Substitutions in a minibinder against an MmcQ/YjbR family protein

The starting design was a 73-residue minibinder with three helices. Its first and third helices lay against loops and strands of the target, a DNA-binding protein of the MmcQ/YjbR family from Actinomycetaceae. The structures and binding effects described here, however plausible, were all computed rather than measured.

Target sequence: MRGAELHRLAEETALELPQSELTYPFGPDWEVYKVVGKVFLLLTRAAGPQMVTFKVEPREGRALVGAFDNVVPGYHMNKTHWVTVLPSTKGRPCLPAEELEELIVSSYLLVVAGLAKKEQPVDPYAFGAARDRRSGREAHPGPLPR

Starting design: GLNLSPEDDAIVSAFAGDFWAKYGDRGLTEEEFRKLFRKEFRKMLKKNGITVTKAEEDEFVNMQVYLYVDEQR

This is the structural model for those sequences.
């Protein structure tokens, strides 16, 4: 997946999520998506390749970095909880586009699960299942309980 | 941004990751994190012969502090 397509898919996915807000706290070269004031997705064009960064459970993040050549620990971020997806290299194991969409939704749900229940725009354990039924996909497991 | 060469950007990225691993979970206040990050960032830049403007330094430090405050919520 080339950088422009990488960013386009991430932008489209993020903008469809309930109460997702696009912000530019670091200037125009960084798109920062938030839910109820908390960051769940960052896109940048500033320092070479177009990058997409999102939150993960640490074990899942390590598995992704180990499985895909275009997934690295979070760029300029806390590397335990964040991973960065780079534009793909032809002929190398690279993260599929559909999996990227699912991981961005998972990042959003992980952040929502950390909010006080009264602030949650969706039930993070039910939202994935309802979304998957509408799309015809297998249900995505929700984030771990707090 | 910092407008660095790919090599210098990689050095800065490694520094930020190491700083987060060491200090991210120590319960620092926003001001404590800002002061320590700026101090260590300047030290790393000097050690590696990397030059940035004052404005670029401020922007990068502010970004790291922004992300720290976000993580503490």
């Amino acid at each position: 997946m080339r950088g422009a397509e990488l960013h386009r898919l991430a932008e489209e996915t993020a903008l469809e999520l309930p109460q997702s807000e696009l912000t530019y706290p670091f200037g125009p070269d960084w798109e920062v998506y938030k839910v109820v004031g908390k960051v769940f997705l960052l896109l940048t064009r500033a320092a070479g390749p177009q990058m997409v960064t999102f939150k993960v459970e640490p074990r899942e993040g390590r598995a992704l970095v180990g499985a895909f050549d275009n997934v690295v620990p979070g760029y300029h971020m806390n590397k335990t909880h964040w991973v960065t997806v780079l534009p793909s290299t032809k002929g190398r194991p690279c993260l599929p586009a559909e999996e990227l969409e699912e991981l961005i939704v998972s990042s959003y749900l992980l952040v929502v699960a950390g909010l006080a229940k009264k602030e949650q725009p969706v039930d993070p354990y039910a939202f994935g299942a309802a979304r998957d039924r509408r799309s015809g996909r297998e249900a995505h497991p929700g984030p771990l309980p707090r | 941004g910092l407008n660095l060469s790919p090599e210098d950007d990689a050095i800065v990225s490694a520094f930020a990751g190491d700083f987060w691993a060491k200090y991210g979970d120590r319960g620092l206040t926003e001001e404590e994190f800002r002061k320590l990050f700026r101090k260590e960032f300047r030290k790393m830049l000097k050690k590696n012969g990397i030059t940035v403007t004052k404005a670029e330094e401020d922007e990068f430090v502010n970004m790291q502090v922004y992300l720290y405050v976000d993580e503490q919520r």

From the first helix, Asp9, Ala16 and Trp20 met the target loop running from Tyr75 to Asn78. The third helix reached that same loop with Phe60 and Gln64, while its Met63, Tyr66 and Leu67 gathered around target Phe26. Near the binder's C-terminus, Asp70 and Arg73 hydrogen-bonded to the target stretch from Gly37 to Val39. Each step altered the running best, which at first was this design.

The first step was Glu30Arg, in the second helix, where the glutamate had no stable contact with the target. Predicted binding was essentially unchanged, and the substitution was not kept. Arginine found no lasting partner either, which probably explained why reversing the charge mattered so little.

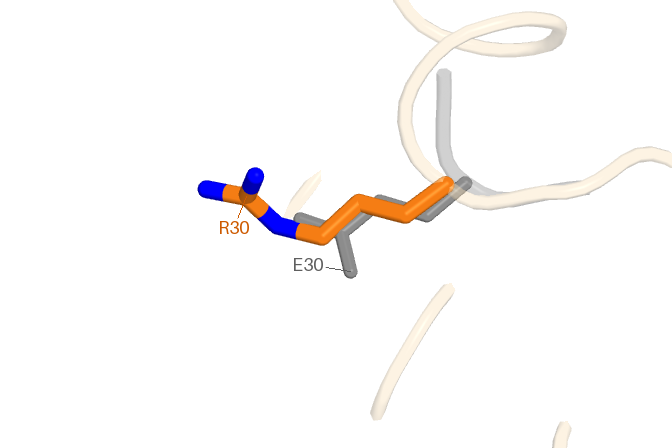
Glu30Arg, with the old side chain in gray and the new in orange; target residues, blue in the close-ups, are too distant to appear here. Here and below, any dashes link polar atoms that lie close in one sampled model; the discussion ignores those that don't recur across predictions.

Next came Trp20His in the first helix, where the tryptophan rested against target Met77 and Asn78. The variant came out about level in the prediction and was set aside. The smaller ring touched only Asn78, but binder Ser13 gained a hydrogen bond to the backbone of target His76, and binder Glu71 a salt bridge to target Lys55. These gains may have offset the loss.

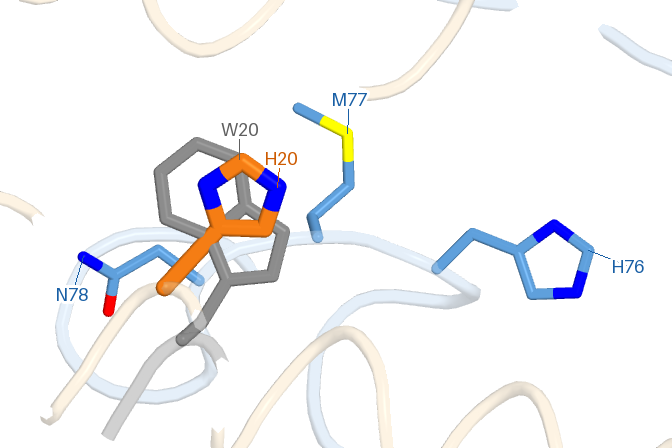
Trp20His beside target His76, Met77 and Asn78.

Asp70Trp changed a third-helix aspartate that lay against target Val39 and hydrogen-bonded to that residue's backbone, while its own backbone bonded to target Lys38. Predicted binding was sharply reduced, so aspartate stayed. The variant could not be placed reliably on the target, leaving no new contacts to interpret. A bulky ring was plausibly a poor substitute for a short hydrogen-bond acceptor.

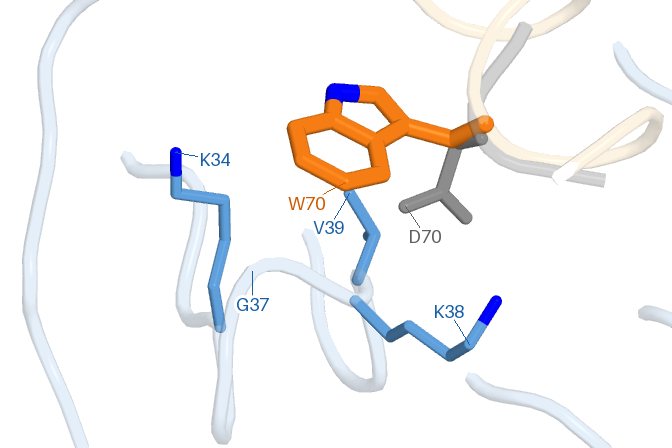
Asp70Trp with target Lys34, Gly37, Lys38 and Val39.

Phe60Asn replaced a third-helix ring that leaned on target His76. The variant was expected to be a weaker binder and was dropped. Asparagine only grazed the histidine, suggesting that the broad face of phenylalanine supplied useful packing in this design.

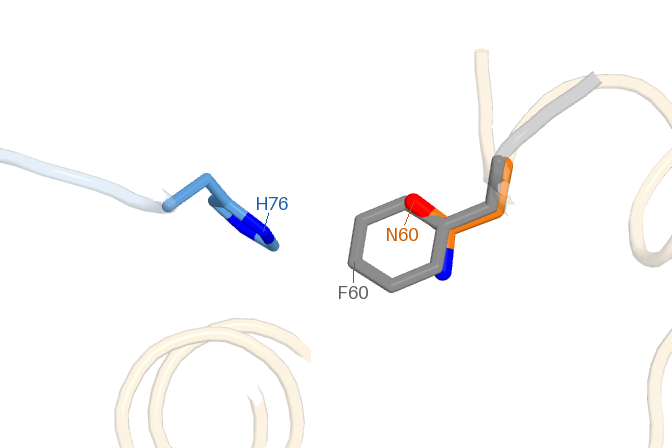
Phe60Asn next to target His76.

Glu59Trp altered the neighboring position, where the glutamate made no consistent contact with the target. Predicted binding was improved, and this became the running best. Tryptophan settled against target Phe26 and Trp30 and hydrogen-bonded to the Phe26 backbone, while binder Ser13 gained a bond to the backbone of target His76. An indole offers both a large nonpolar face and an NH donor, which likely suited this aromatic patch.

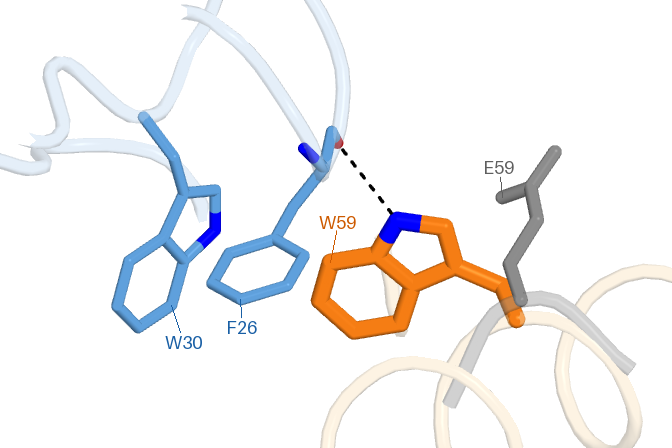
Glu59Trp with target Phe26 and Trp30.

With Trp59 in place, Gly1Gln added a side chain at the binder's N-terminus, which had no regular partner on the target. The change was computed to be about neutral and was not retained. Glutamine hydrogen-bonded to target Asp29, but such a bond at a flexible chain end may barely repay the cost of displacing water.

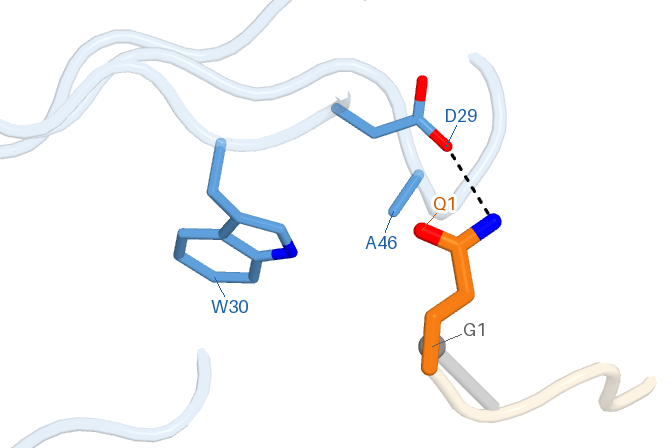
Gly1Gln near target Asp29, Trp30 and Ala46.

The following step combined Phe60Asn with Glu71Asp in the third helix. The phenylalanine touched target His76, and the glutamate hydrogen-bonded to target Trp82. Predicted binding was about the same, and the running best stood. Binder Asn60 merely brushed target His76, as binder Asp71 did target Lys38. The contacts did not explain why Phe60Asn was now tolerated, though either Trp59 or the accompanying substitution could have played a part.

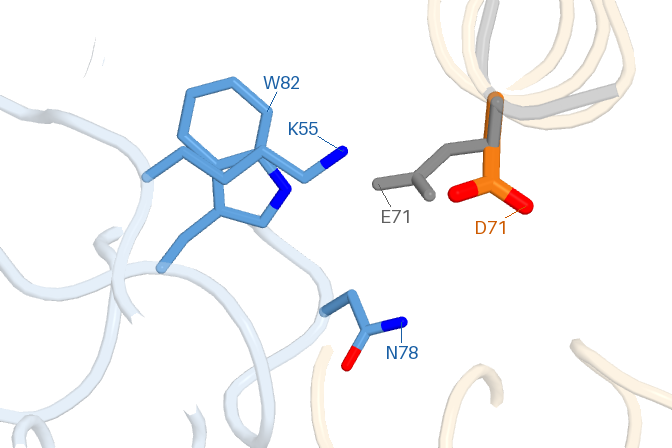
Glu71Asp with target Lys55, Asn78 and Trp82.

Trp20Tyr and Gln64His were then made together. Here the tryptophan contacted target Asn78, and the glutamine hydrogen-bonded to the backbone of target His76. The pair came out behind in the prediction and was discarded. Tyrosine reached target Met77 and Asn78, while the new histidine lay against target His76 without the backbone bond. Binder Asp9 and Val12 also lost contacts with target His76, and binder Ser13 a bond to target Lys79. The lost hydrogen bonds were a plausible cause, although neither substitution was tested alone.

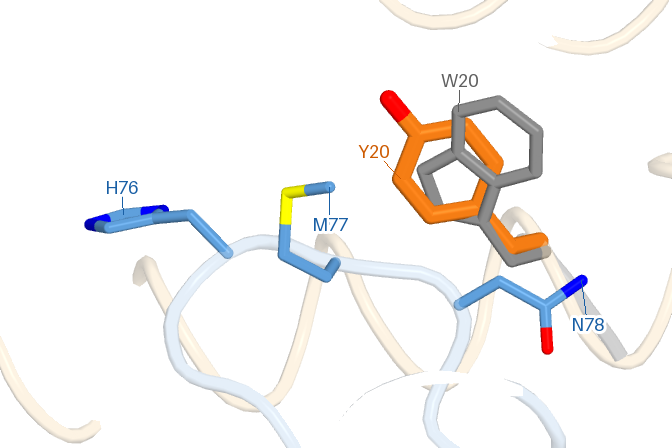
Trp20Tyr alongside target His76, Met77 and Asn78.

Ser13Leu was paired with Met63Asn. The first-helix serine sat against target Tyr75 and His76, hydrogen-bonding to the His76 backbone and to target Lys79, and the methionine lay across target Phe26 and Trp30. The pair was computed to be strongly unfavorable and was not kept. Both new residues still touched those rings, but leucine made none of serine's hydrogen bonds. The binder shifted, and its Asp9 lost hold of target Tyr75 and His76 as other contacts formed. Either the lost polar bonds or the polar amide placed against aromatic rings could have been costly.

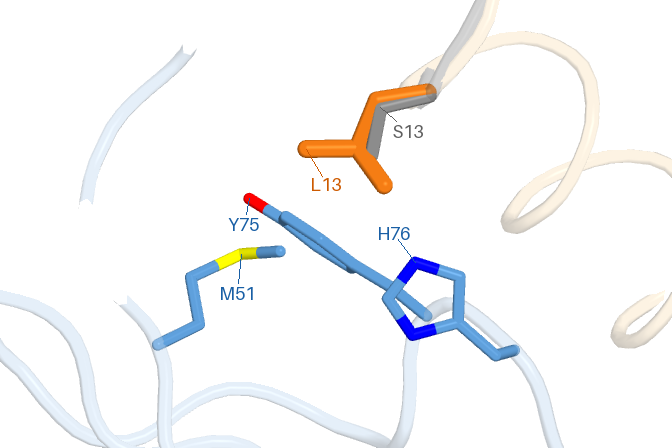
Ser13Leu with target Met51, Tyr75 and His76, the old binder overlaid on the new pose.

Asp70Glu and Arg73Glu came next. The aspartate hydrogen-bonded to target Lys38 and Val39, and the arginine to target Gly37 and Lys38, while lying near the like charge of target Lys34. The variant was expected to be a much weaker binder, so both original residues stayed. Binder Glu70 formed a salt bridge with target Lys34, and binder Glu73 scarcely reached target Lys38. Matching charges apparently could not replace the hydrogen bonds involving backbone atoms, which demand precise geometry.

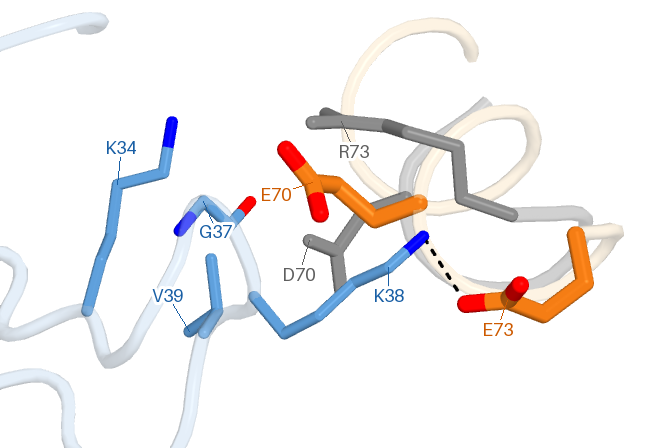
Asp70Glu and Arg73Glu with target Lys34, Gly37, Lys38 and Val39.

Met63Ile changed only the methionine spanning target Phe26 and Trp30. Predicted binding was greatly reduced, and methionine was retained. Isoleucine still met both rings, but binder Leu67 lost contact with target Phe26. Being hydrophobic was evidently not enough, and a side chain branched close to the backbone may have fitted less well than long, flexible methionine.

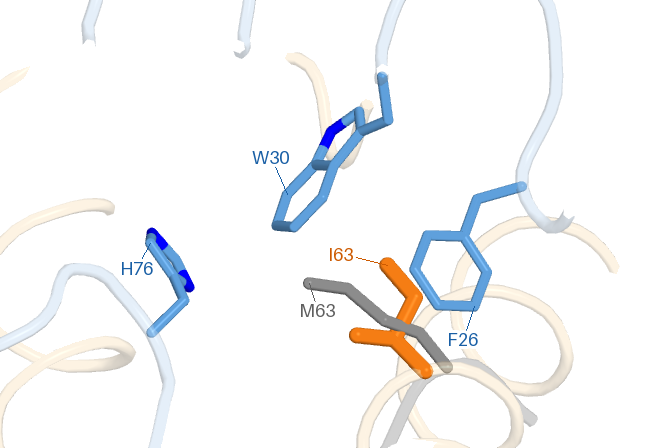
Met63Ile among target Phe26, Trp30 and His76.

Ser13Asp was tried with Lys43Ala. The serine contacted target Tyr75, His76 and Lys79, whereas the second-helix lysine had no persistent target contact. The pair came out ahead in the prediction and became the running best. Aspartate preserved the packing and the bond to the target His76 backbone, and it added a further hydrogen bond to that histidine and a salt bridge with target Lys79. Alanine stayed out of the interface. Binder Met63 gained contact with target His76 and binder Glu71 with target Asn78, while binder Asp9, Val12 and Ala16 lost contacts with the histidine. The new charge pair seemed the likeliest benefit, but the substitutions were never separated.

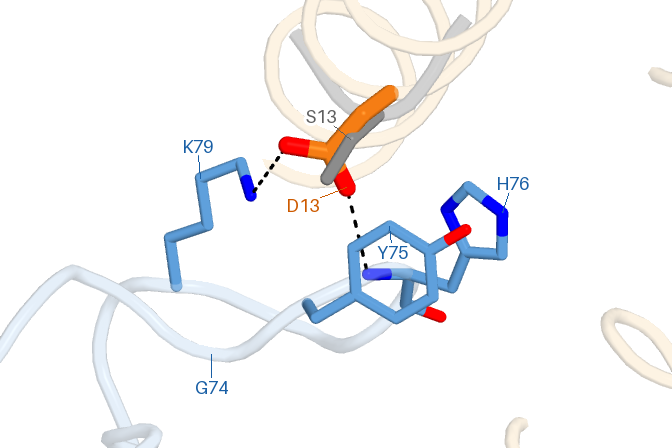
Ser13Asp beside target Gly74, Tyr75, His76 and Lys79.

Trp59Ala and Met63Phe altered two binder residues that touched target Phe26 and Trp30, the methionine now also reaching target His76. The combination was computed to be unfavorable and was dropped. Phenylalanine kept methionine's partners and added target Met77, but alanine no longer engaged the target, and binder Leu67 came away from target Phe26. A ring at position 63 apparently did not make up for the missing tryptophan, and it may have disturbed the packing itself.

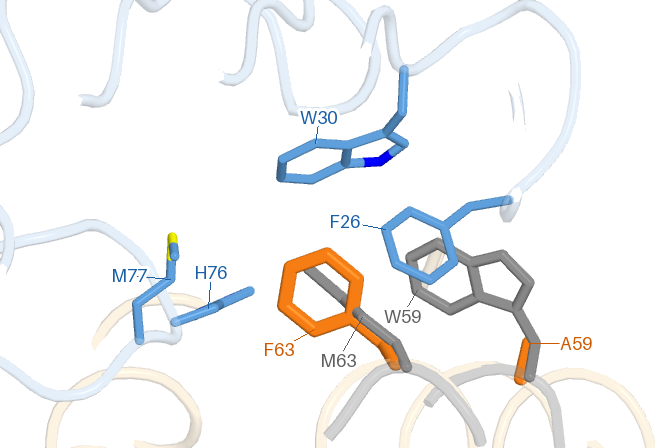
Trp59Ala and Met63Phe with target Phe26, Trp30, His76 and Met77.

Gln64Leu and Asp70Trp replaced side chains that hydrogen-bonded to the target backbone, at His76 and Val39 respectively. Predicted binding was reduced, and neither was carried forward. Leucine hardly touched the histidine. Tryptophan rested on target Gly37 and bonded backbone to backbone with target Val39, while binder Arg73 lost its bond to target Gly37. Giving up well-placed polar side chains probably outweighed the new contacts.

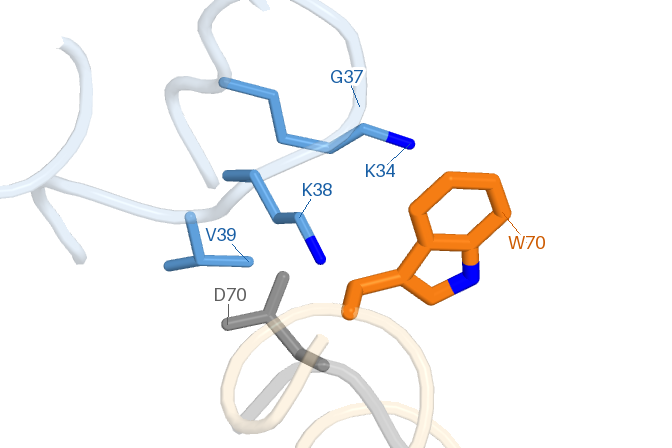
Asp70Trp near target Lys34, Gly37, Lys38 and Val39.

Trp59Glu and Gln64Asn followed, replacing the tryptophan on target Phe26 and Trp30 and shortening the amide bonded to the target His76 backbone. This variant came out behind in the prediction and was set aside. Asparagine kept the backbone bond, and glutamate hydrogen-bonded to target Trp30, but the tryptophan's packing was gone, as was the contact of binder Leu67 with target Phe26. That fitted the earlier gain from Trp59, though the shorter amide could have contributed.

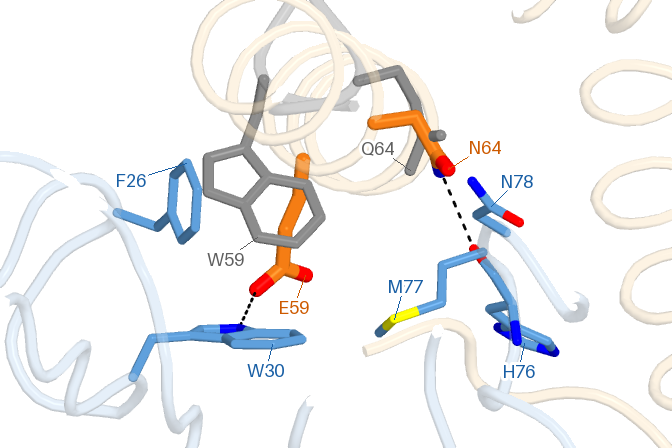
Trp59Glu and Gln64Asn with target Phe26, Trp30, His76, Met77 and Asn78.

Glu71Tyr replaced a glutamate that now touched and hydrogen-bonded to target Asn78. Predicted binding was effectively unchanged, so glutamate stayed. Tyrosine made the same kinds of contact with target His81 instead, seemingly an even trade.

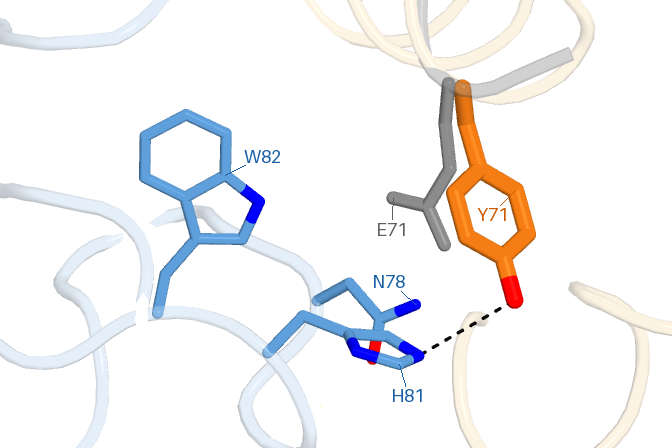
Glu71Tyr among target Asn78, His81 and Trp82.

Lys35Ala trimmed a second-helix lysine with no sustained target contact. It was computed to be roughly neutral and was not adopted. Binder Met63 lost its contact with target His76, but alanine, like lysine, lay outside the interface, which probably accounted for the result.

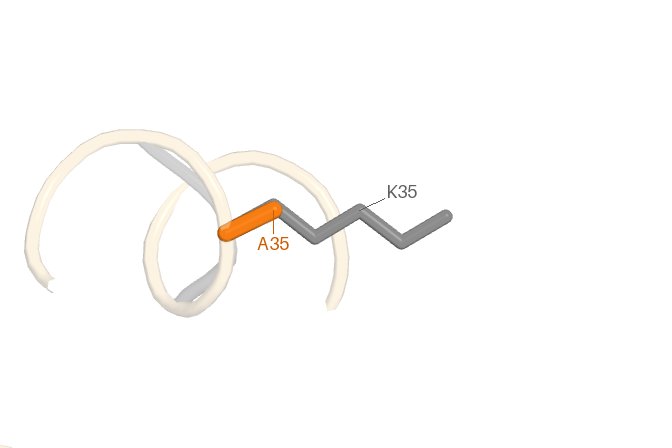
Lys35Ala, with no target residue near enough to draw.

Tyr66Phe removed the hydroxyl from a third-helix residue that lay against target Pro25 and Phe26 and hydrogen-bonded to target Lys34. It came out about even in the prediction, and tyrosine remained. Phenylalanine lost the hydrogen bond but kept the packing and also reached target Val39, suggesting that the ring mattered more than its hydroxyl.

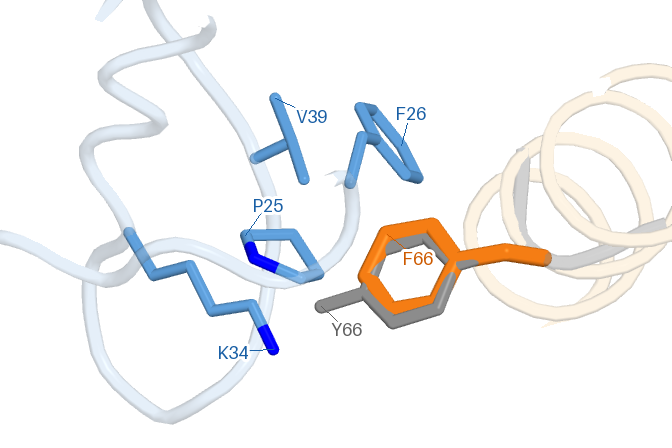
Tyr66Phe with target Pro25, Phe26, Lys34 and Val39.

The best design overall carried Ser13Asp, Lys43Ala and Glu59Trp, and it was expected to be a much stronger binder than the starting design.

Final design: GLNLSPEDDAIVDAFAGDFWAKYGDRGLTEEEFRKLFRKEFRAMLKKNGITVTKAEEDWFVNMQVYLYVDEQR

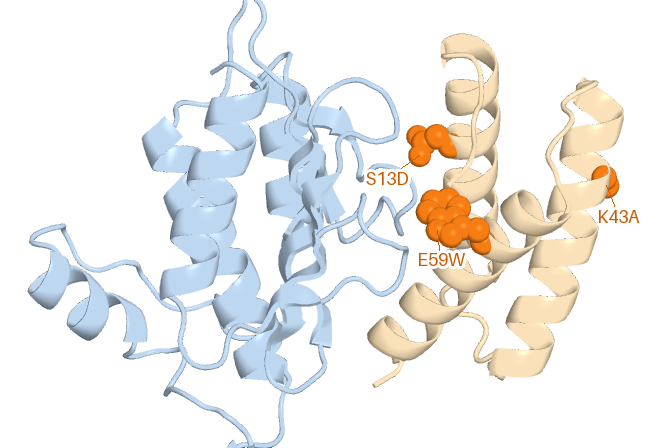
The whole final complex, with the target in pale blue, the binder in pale orange and the side chains changed from the start as orange spheres.

Taken together, the predictions favored a binder that covered target Phe26 and Trp30 with well-fitted nonpolar side chains: tryptophan at 59, flexible methionine at 63 and an aromatic ring at 66, with Leu67 alongside. Against the target loop from Tyr75 to Lys79, they favored a short polar residue at binder position 13, aspartate in the best design, and the backbone-bonding glutamine at 64. Binder Phe60 helped there in at least one setting. At target Gly37 to Val39, they favored keeping the hydrogen bonds of binder Asp70 and Arg73.

The single substitutions tried at binder positions 1, 20, 30, 35 and 71 made little predicted difference. What the predictions argued against was removing Trp59, putting branched isoleucine at 63, or trading hydrogen bonds to the target backbone for extra bulk or a seemingly better match of charges.